The target was the addiction module toxin RelE from an unclassified Methanosphaera.

Target sequence: MYRTTFKEGFLEDTKKIKDKKSQENLKKKIEEIATILEFSPNHFKPLKKPLQGYSRVHVNDSFVLIFRVYSDDKTVDFVKYAHHDEAY

Starting binder, a nanobody numbered sequentially along its chain: EVQLVESGGGLVQAGESLRLSCAASGSTYGISAYGWYRQPPGKQREGVAAILSDGLTLYAESVKGRFAISKANAKNTVYLQMNSLRPEDTAVYYCKVDRRLGEYWGQGTQVTVSS

Computed backbone of the complex, before any changes:
Amino acid sequence: MYRTTFKEGFLEDTKKIKDKKSQENLKKKIEEIATILEFSPNHFKPLKKPLQGYSRVHVNDSFVLIFRVYSDDKTVDFVKYAHHDEAY
Amino acid sequence: EVQLVESGGGLVQAGESLRLSCAASGSTYGISAYGWYRQPPGKQREGVAAILSDGLTLYAESVKGRFAISKANAKNTVYLQMNSLRPEDTAVYYCKVDRRLGEYWGQGTQVTVSS
């Protein structure tokens, strides 16, 4: 896997998750992203303004996971997990 | 804890095929990925193939079209079918499991491909 790092705001987002299934799904998605990057570093296309350089994936149909890929040191940094209506 | 038992390594000639097996046991709930990695002589360990819990397969560019990863869910066993082997495929091959942001590694199996 790519090395995973987490912004403090992301950790605060995860504390709001009440159910065990959603917590497990998020953890699994993080591991999947980190594994995909090991084989395909440019798999996730960067977003445009205002989130230039970040990538986004959907989780559980309604949530988005926002992260940044640093392919030079094989690190992925997770910055936000929010409902897609609140991700701005 | 996850325990991994690898098998199927050996000495083969270039152009031949070999099938590696990795049996996972212990705490297998929450596994997100199974993978094969290799360490060629004098080189760093590199990714070869992975299979995600949803069935998505991933391959290093150097092995695409020659190697195939598969999983037998009932046996908690992952396979690496290696076809059209080349001398540069010579390495120690490791099985890996990703679980709850932890990595679990097998002991490795030697694959040697002679000219």

All structures and effects reported here came from computational prediction rather than measurement, and real binding may differ.

## Variant 1: L58Y

The CDR2 substitution L58Y was predicted to impair binding. In the starting design, binder L58 packed against T35, I36 and F39, a largely nonpolar patch on a target helix. With tyrosine there, the nanobody could not be placed reliably, so its new contacts were unknown. The larger, more rigid ring may have fitted this patch less well than leucine. The starting design remained the running best.

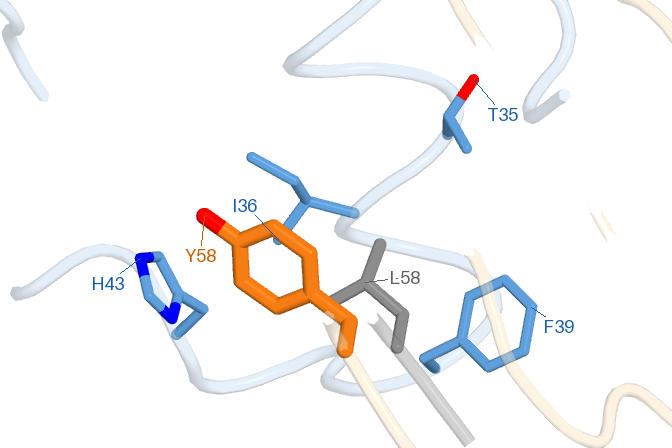
L58Y is shown with target residues T35, I36, F39 and H43, with the old side chain in gray, the new one in orange and the target's residues in blue. These views use one predicted model apiece and draw its polar contacts as dashes; the discussion ignores those that don't recur across predictions.

## Variant 2: G30N

With G30N in CDR1, predicted binding was essentially unchanged. The glycine had no consistent contact with the target, and the asparagine only grazed target E24. An approach between two acidic residues, binder D54 and target E32, disappeared without evident benefit. Position 30 seemed to lie at the rim of the interface, and the substitution was not carried forward.

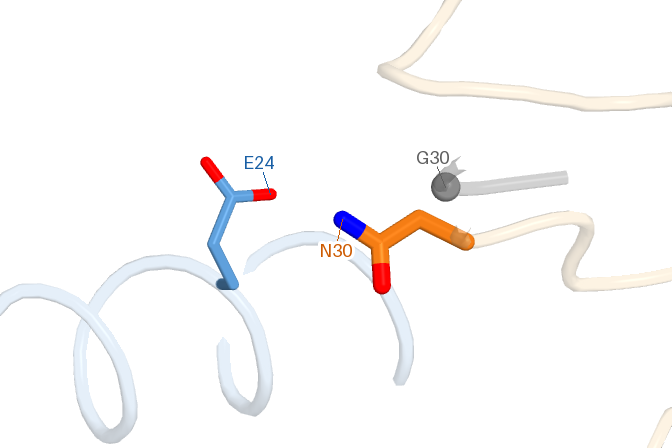
G30N is shown with target residue E24.

## Variant 3: L52D/S53N

The CDR2 pair L52D/S53N was strongly disfavored by the calculation. Binder L52 had packed against target E32, T35 and I36, while S53 had only brushed K28 and E32. The variant had no dependable binding geometry. Aspartate at 52 would replace nonpolar packing with a negative charge beside target E32, a plausible cause, although its effect could not be separated from that of S53N. Both were discarded.

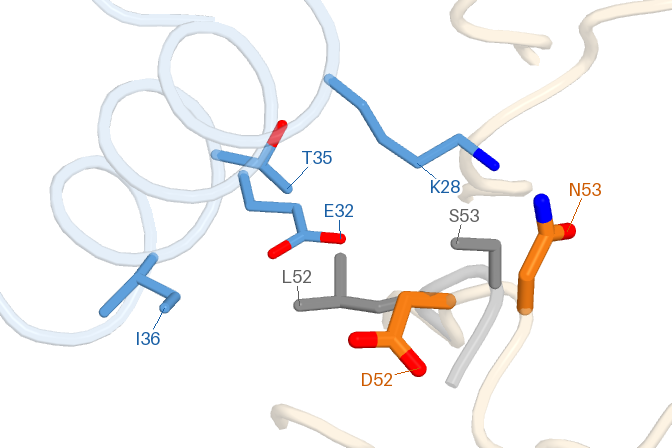
L52D/S53N, laid onto the earlier design's pose, is shown with target residues K28, E32, T35 and I36.

## Variant 4: R100Q/L101V

Predicted affinity was lower for R100Q/L101V, in CDR3. In the running best, binder R100 formed a salt bridge with target E24, L101 packed against target E31, and the backbones of both hydrogen-bonded to E31. The variant's placement was too uncertain to assign contacts. Glutamine cannot form a salt bridge and valine has less reach than leucine, so either change could have loosened the loop's hold. Neither was kept.

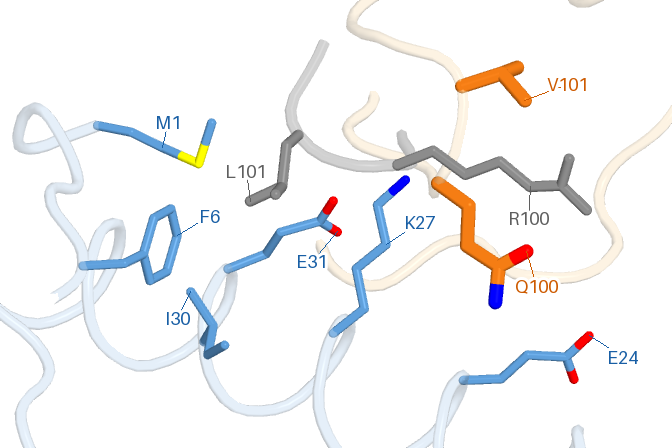
R100Q/L101V is shown with target residues M1, F6, E24, K27, I30 and E31.

## Variant 5: R99G

R99G, also in CDR3, was predicted to be harmful. Binder R99 had made only marginal contact with target E31, and the glycine variant settled into no reliable pose, so direct contacts offered little explanation. Glycine may have made the loop too flexible, or removed a useful positive charge near an acidic surface. The starting design was retained.

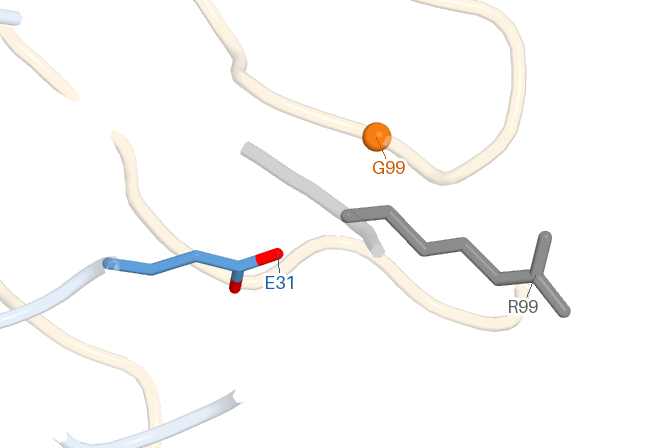
R99G is shown with target residue E31.

## Variant 6: D98L

For the CDR3 substitution D98L, predicted affinity was much higher. Binder D98 had packed against target M1 and hydrogen-bonded to T35. Leucine kept the M1 contact, gave up the hydrogen bond and added packing against target E31. Two other hydrogen bonds were lost, from the binder's R100 backbone to E31 and from its E103 to the M1 backbone.

A nonpolar side chain probably suited the methionine and the aliphatic part of the glutamate better than a carboxylate, which is costly to strip of water and would be repelled by E31. This apparently outweighed the lost hydrogen bonds. The D98L design became the running best.

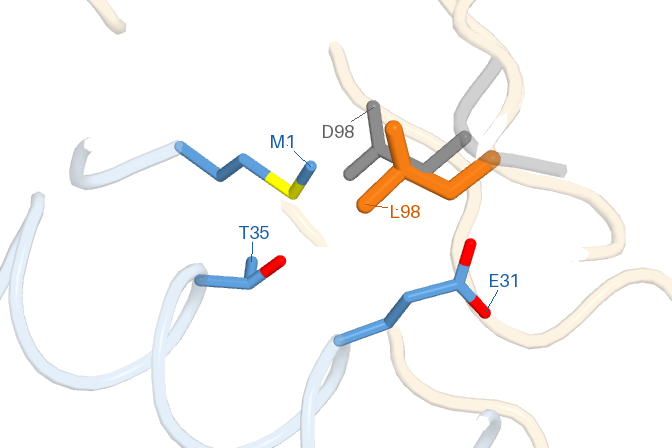
D98L is shown with target residues M1, E31 and T35.

## Variant 7: L101I

Predicted binding was reduced when L101I was introduced into CDR3. In the running best, binder L101 packed against target K27 and E31 and made a backbone hydrogen bond to E31, whereas isoleucine had no stable contact. Binder R100 gained packing against target T4 and F6 and a backbone hydrogen bond to E31, but binder S32 lost its packing on K28 and E31, and L98 its packing on M1. Isoleucine branches nearer the backbone than leucine, as does the valine in variant 4, and this may have shifted the loop. L101 was retained.

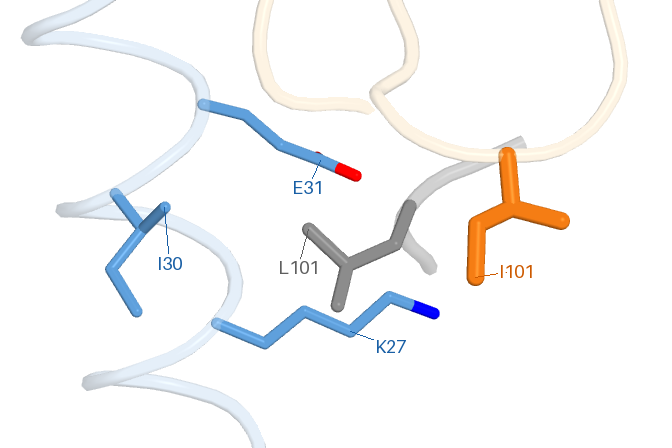
L101I is shown with target residues K27, I30 and E31.

## Variant 8: S32R/G102A

The calculation disfavored S32R/G102A, which altered CDR1 and CDR3. Binder S32 had packed against target K28 and E31 and hydrogen-bonded to E31. Arginine preserved the packing and formed a salt bridge with E31, while alanine at 102 lost the glycine's faint contact with that residue.

Among other gains, binder K96 paired with target E38. However, the salt bridge from binder R100 to E24 was lost, as were the hydrogen bond from S53 to E32 and the packing of L52 on I36. The new ion pairs seemed to come at the expense of the existing fit, though neither substitution could be singled out. The running best stayed the same.

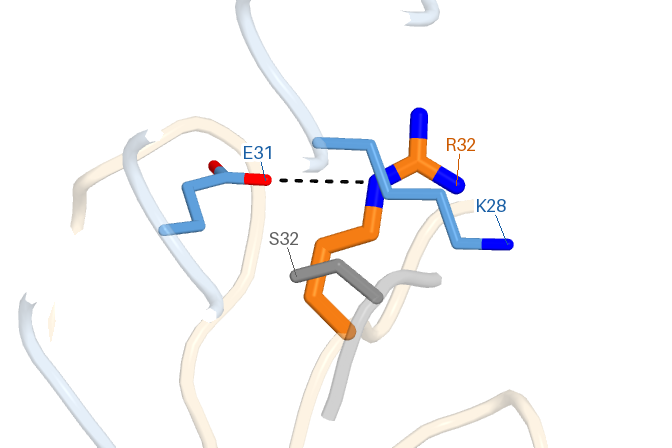
S32R is shown with target residues K28 and E31.

## Variant 9: L52Y/S53A

L52Y/S53A, in CDR2, was predicted to impair binding severely. Binder L52 had lain against target E32, T35 and I36, and in the running best S53 hydrogen-bonded to E32. No trustworthy pose emerged for the variant. Tyrosine may have been too bulky for the leucine's site, and alanine lacks the hydroxyl for a side-chain hydrogen bond. As in variant 3, the two positions changed together, leaving their contributions unresolved. The pair was dropped.

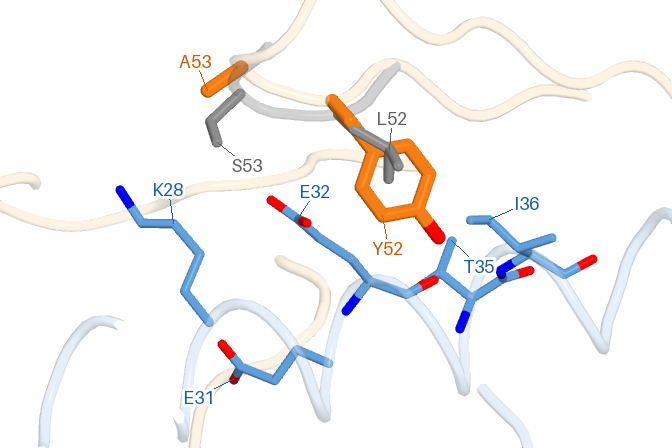
L52Y/S53A, laid onto the earlier design's pose, is shown with target residues K28, E31, E32, T35 and I36.

## Variant 10: L58Y

On the D98L background, L58Y gave a much lower predicted affinity. Binder Y58 kept the leucine's contacts with target I36 and F39, but lost T35 and reached H43 instead. A salt bridge appeared between binder K96 and target E38, while binder S53, L56 and R100 lost their respective interactions with target E32, I36 and E24. Consistent with variant 1, the ring seemed to displace the nanobody from its fit along the helix. L58 was retained.

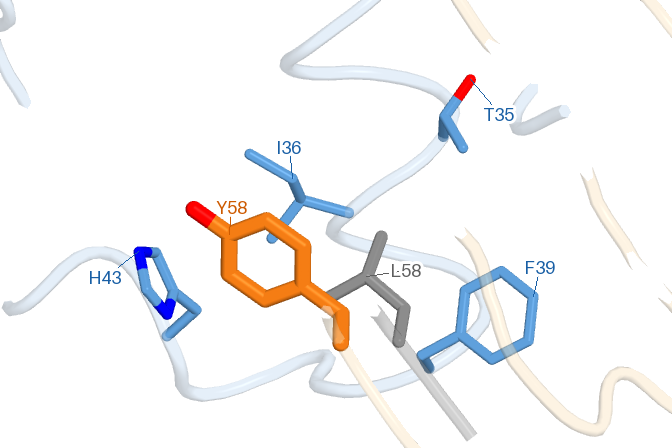
L58Y is shown with target residues T35, I36, F39 and H43.

## Variant 11: Y59H

The CDR2 substitution Y59H was predicted to be harmless, though no more helpful than tyrosine. Both side chains at binder position 59 only skimmed target F39, and no other contact changed. This position probably contributed little to the interface, unlike its neighbor L58. The running best was not replaced.

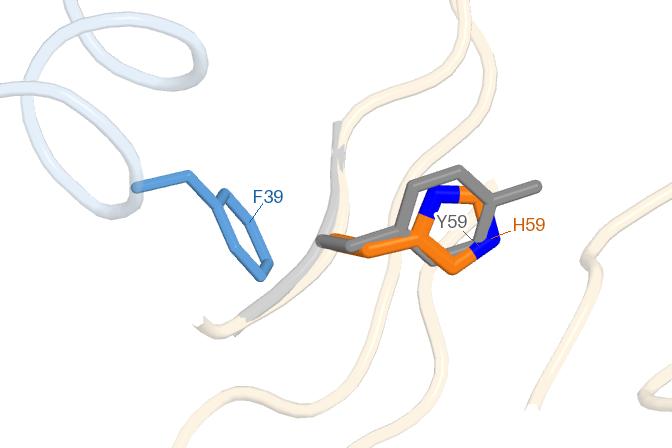
Y59H is shown with target residue F39.

## Variant 12: G30N/Y34T

Predicted binding was improved by the CDR1 pair G30N/Y34T. Binder N30 lightly touched target E24 and K28, where glycine had no steady contact, and neither tyrosine nor threonine at 34 engaged the target consistently. The like-charge approach of binder D54 to target E32 disappeared, but that had also happened in variant 2 without benefit.

The contacts therefore did not explain the gain, which may have come from an indirect change in loop shape. G30N alone had been neutral on the starting design, but Y34T was not tested alone, so neither could take the credit. Both were carried forward, making G30N/Y34T/D98L the running best.

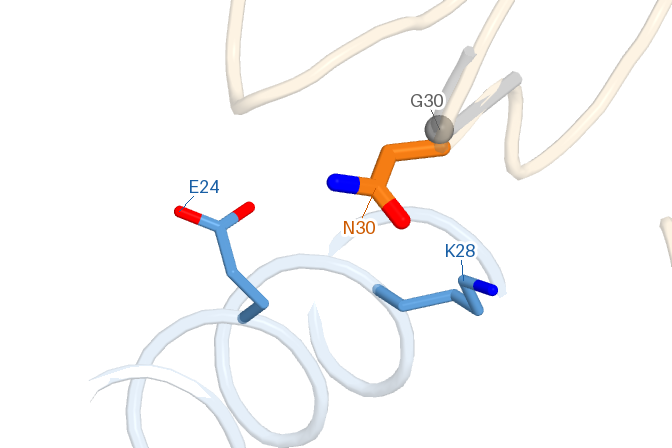
G30N is shown with target residues E24 and K28.

## Variant 13: L58Y/L98D

L58Y/L98D, spanning CDR2 and CDR3, was predicted to be very harmful. Binder Y58 packed against target I36 and H43, losing the leucine's contacts with T35 and F39. Binder D98 still touched target M1 but exchanged packing on E31 for a hydrogen bond to T35.

Binder A33, Y37 and K96 gained contacts with target T35, F39 and E38, respectively. Meanwhile, binder L52 lost T35, L56 lost I36, and the R99 backbone lost its hydrogen bond to E31. Earlier single substitutions had favored leucine at both positions, so both changes probably contributed. Neither was adopted.

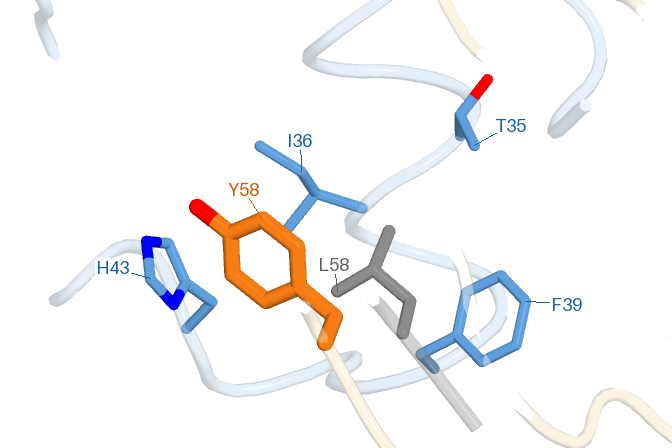
L58Y is shown with target residues T35, I36, F39 and H43.

## Variant 14: S32N/R100I

Combining S32N in CDR1 with R100I in CDR3 greatly reduced predicted binding. Binder N32 kept the serine's hydrogen bond to target E31 and its packing on K28, and added a hydrogen bond to the K28 backbone, but no longer packed on E31. Binder R100 had packed against target E24 and formed a salt bridge with it, despite lying near the positive K20 and K27. Isoleucine merely grazed K27 and E31.

Binder L101 also lost its packing on K27 and E31, the R99 backbone lost its bond to E31, and binder D54 again approached target E32. Losing the E24 anchor may have released CDR3, although S32N could also have contributed. The variant was set aside.

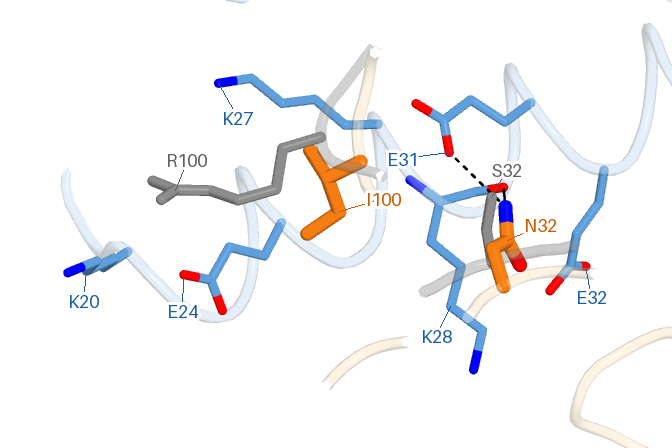
S32N/R100I is shown with target residues K20, E24, K27, K28, E31 and E32.

## Variant 15: G102S/E103W

Predicted affinity was far lower with G102S/E103W in CDR3. Serine at binder position 102, like glycine, scarcely reached target E31, while W103 packed against target M1, which the glutamate had only brushed. Binder L98, however, lost its own packing on M1, R100 lost its packing on E24, and the R99 backbone lost its bond to E31. New contacts from binder A33 to T35 and from the R100 backbone to E31 did not compensate. Tryptophan may have competed with L98 for the methionine, or the loop may have needed glycine's flexibility at 102. Neither substitution was kept.

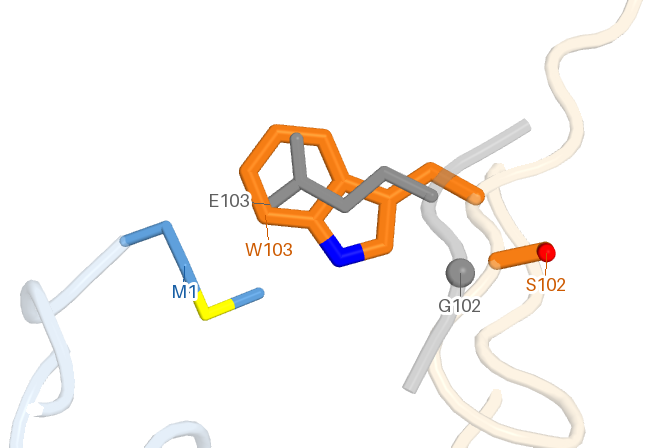
G102S/E103W is shown with target residue M1.

## Variant 16: L98D

The CDR3 reversion L98D was heavily disfavored by the calculation. Binder D98 retained contact with target M1 and recovered the hydrogen bond to T35, but lost the leucine's packing on E31. The binder's R99 backbone also lost its bond to E31, while S53 gained one to target K28. This mirrored variant 6 and supported the inference that the site preferred nonpolar packing to a hydrogen-bonding carboxylate. L98 was retained.

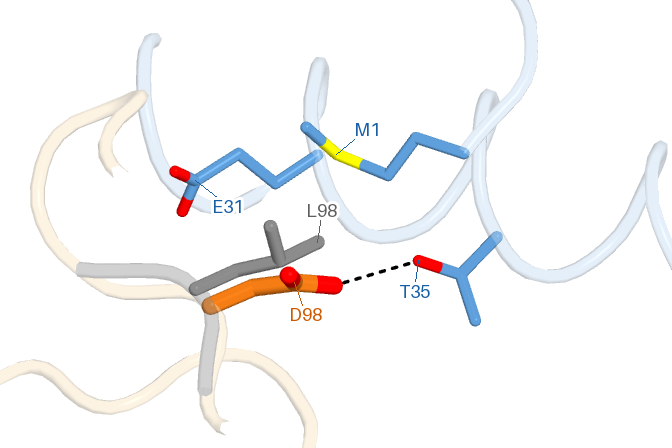
L98D is shown with target residues M1, E31 and T35.

## Final design and interface preferences

The best design overall was G30N/Y34T/D98L. Its predicted affinity was much higher than that of the starting design, and its interface was modeled with moderate confidence.

Final sequence: EVQLVESGGGLVQAGESLRLSCAASGSTYNISATGWYRQPPGKQREGVAAILSDGLTLYAESVKGRFAISKANAKNTVYLQMNSLRPEDTAVYYCKVLRRLGEYWGQGTQVTVSS

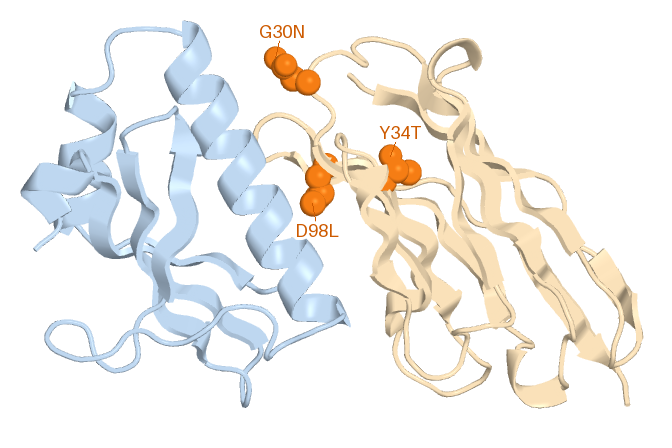
The whole final complex is shown with the target in pale blue, the binder in pale orange and the side chains that differ from the start as orange spheres.

The predictions favored nonpolar packing along the target's helical face, supported by a few polar contacts. The clearest preference was for leucine over aspartate at binder position 98, against target M1 and E31. Leucine was also favored over tyrosine at 58, against T35, I36 and F39, and over isoleucine at 101, against K27, I30 and E31. Binder L52, L56 and A50 completed the cover over target T35, I36 and F39.

Target E31 was the polar center, hydrogen-bonding to binder S32 and to the backbones of R99 and L101. On either side, binder R100 formed a salt bridge with target E24 and framework Y37 hydrogen-bonded to target E38. Support for keeping S32, L52, S53, R100 and G102 came only from paired substitutions, and Y37, A50 and L56 were never varied. Histidine was tolerated at 59, and N30 with T34 was favored for reasons the contacts did not reveal.

The predictions argued against aspartate at 98, tyrosine at 58, glycine at 99 and isoleucine at 101, and less directly against acidic or bulky residues at 52. An added salt bridge, hydrogen bond or aromatic contact did not improve predicted binding when it came at the cost of the existing packing.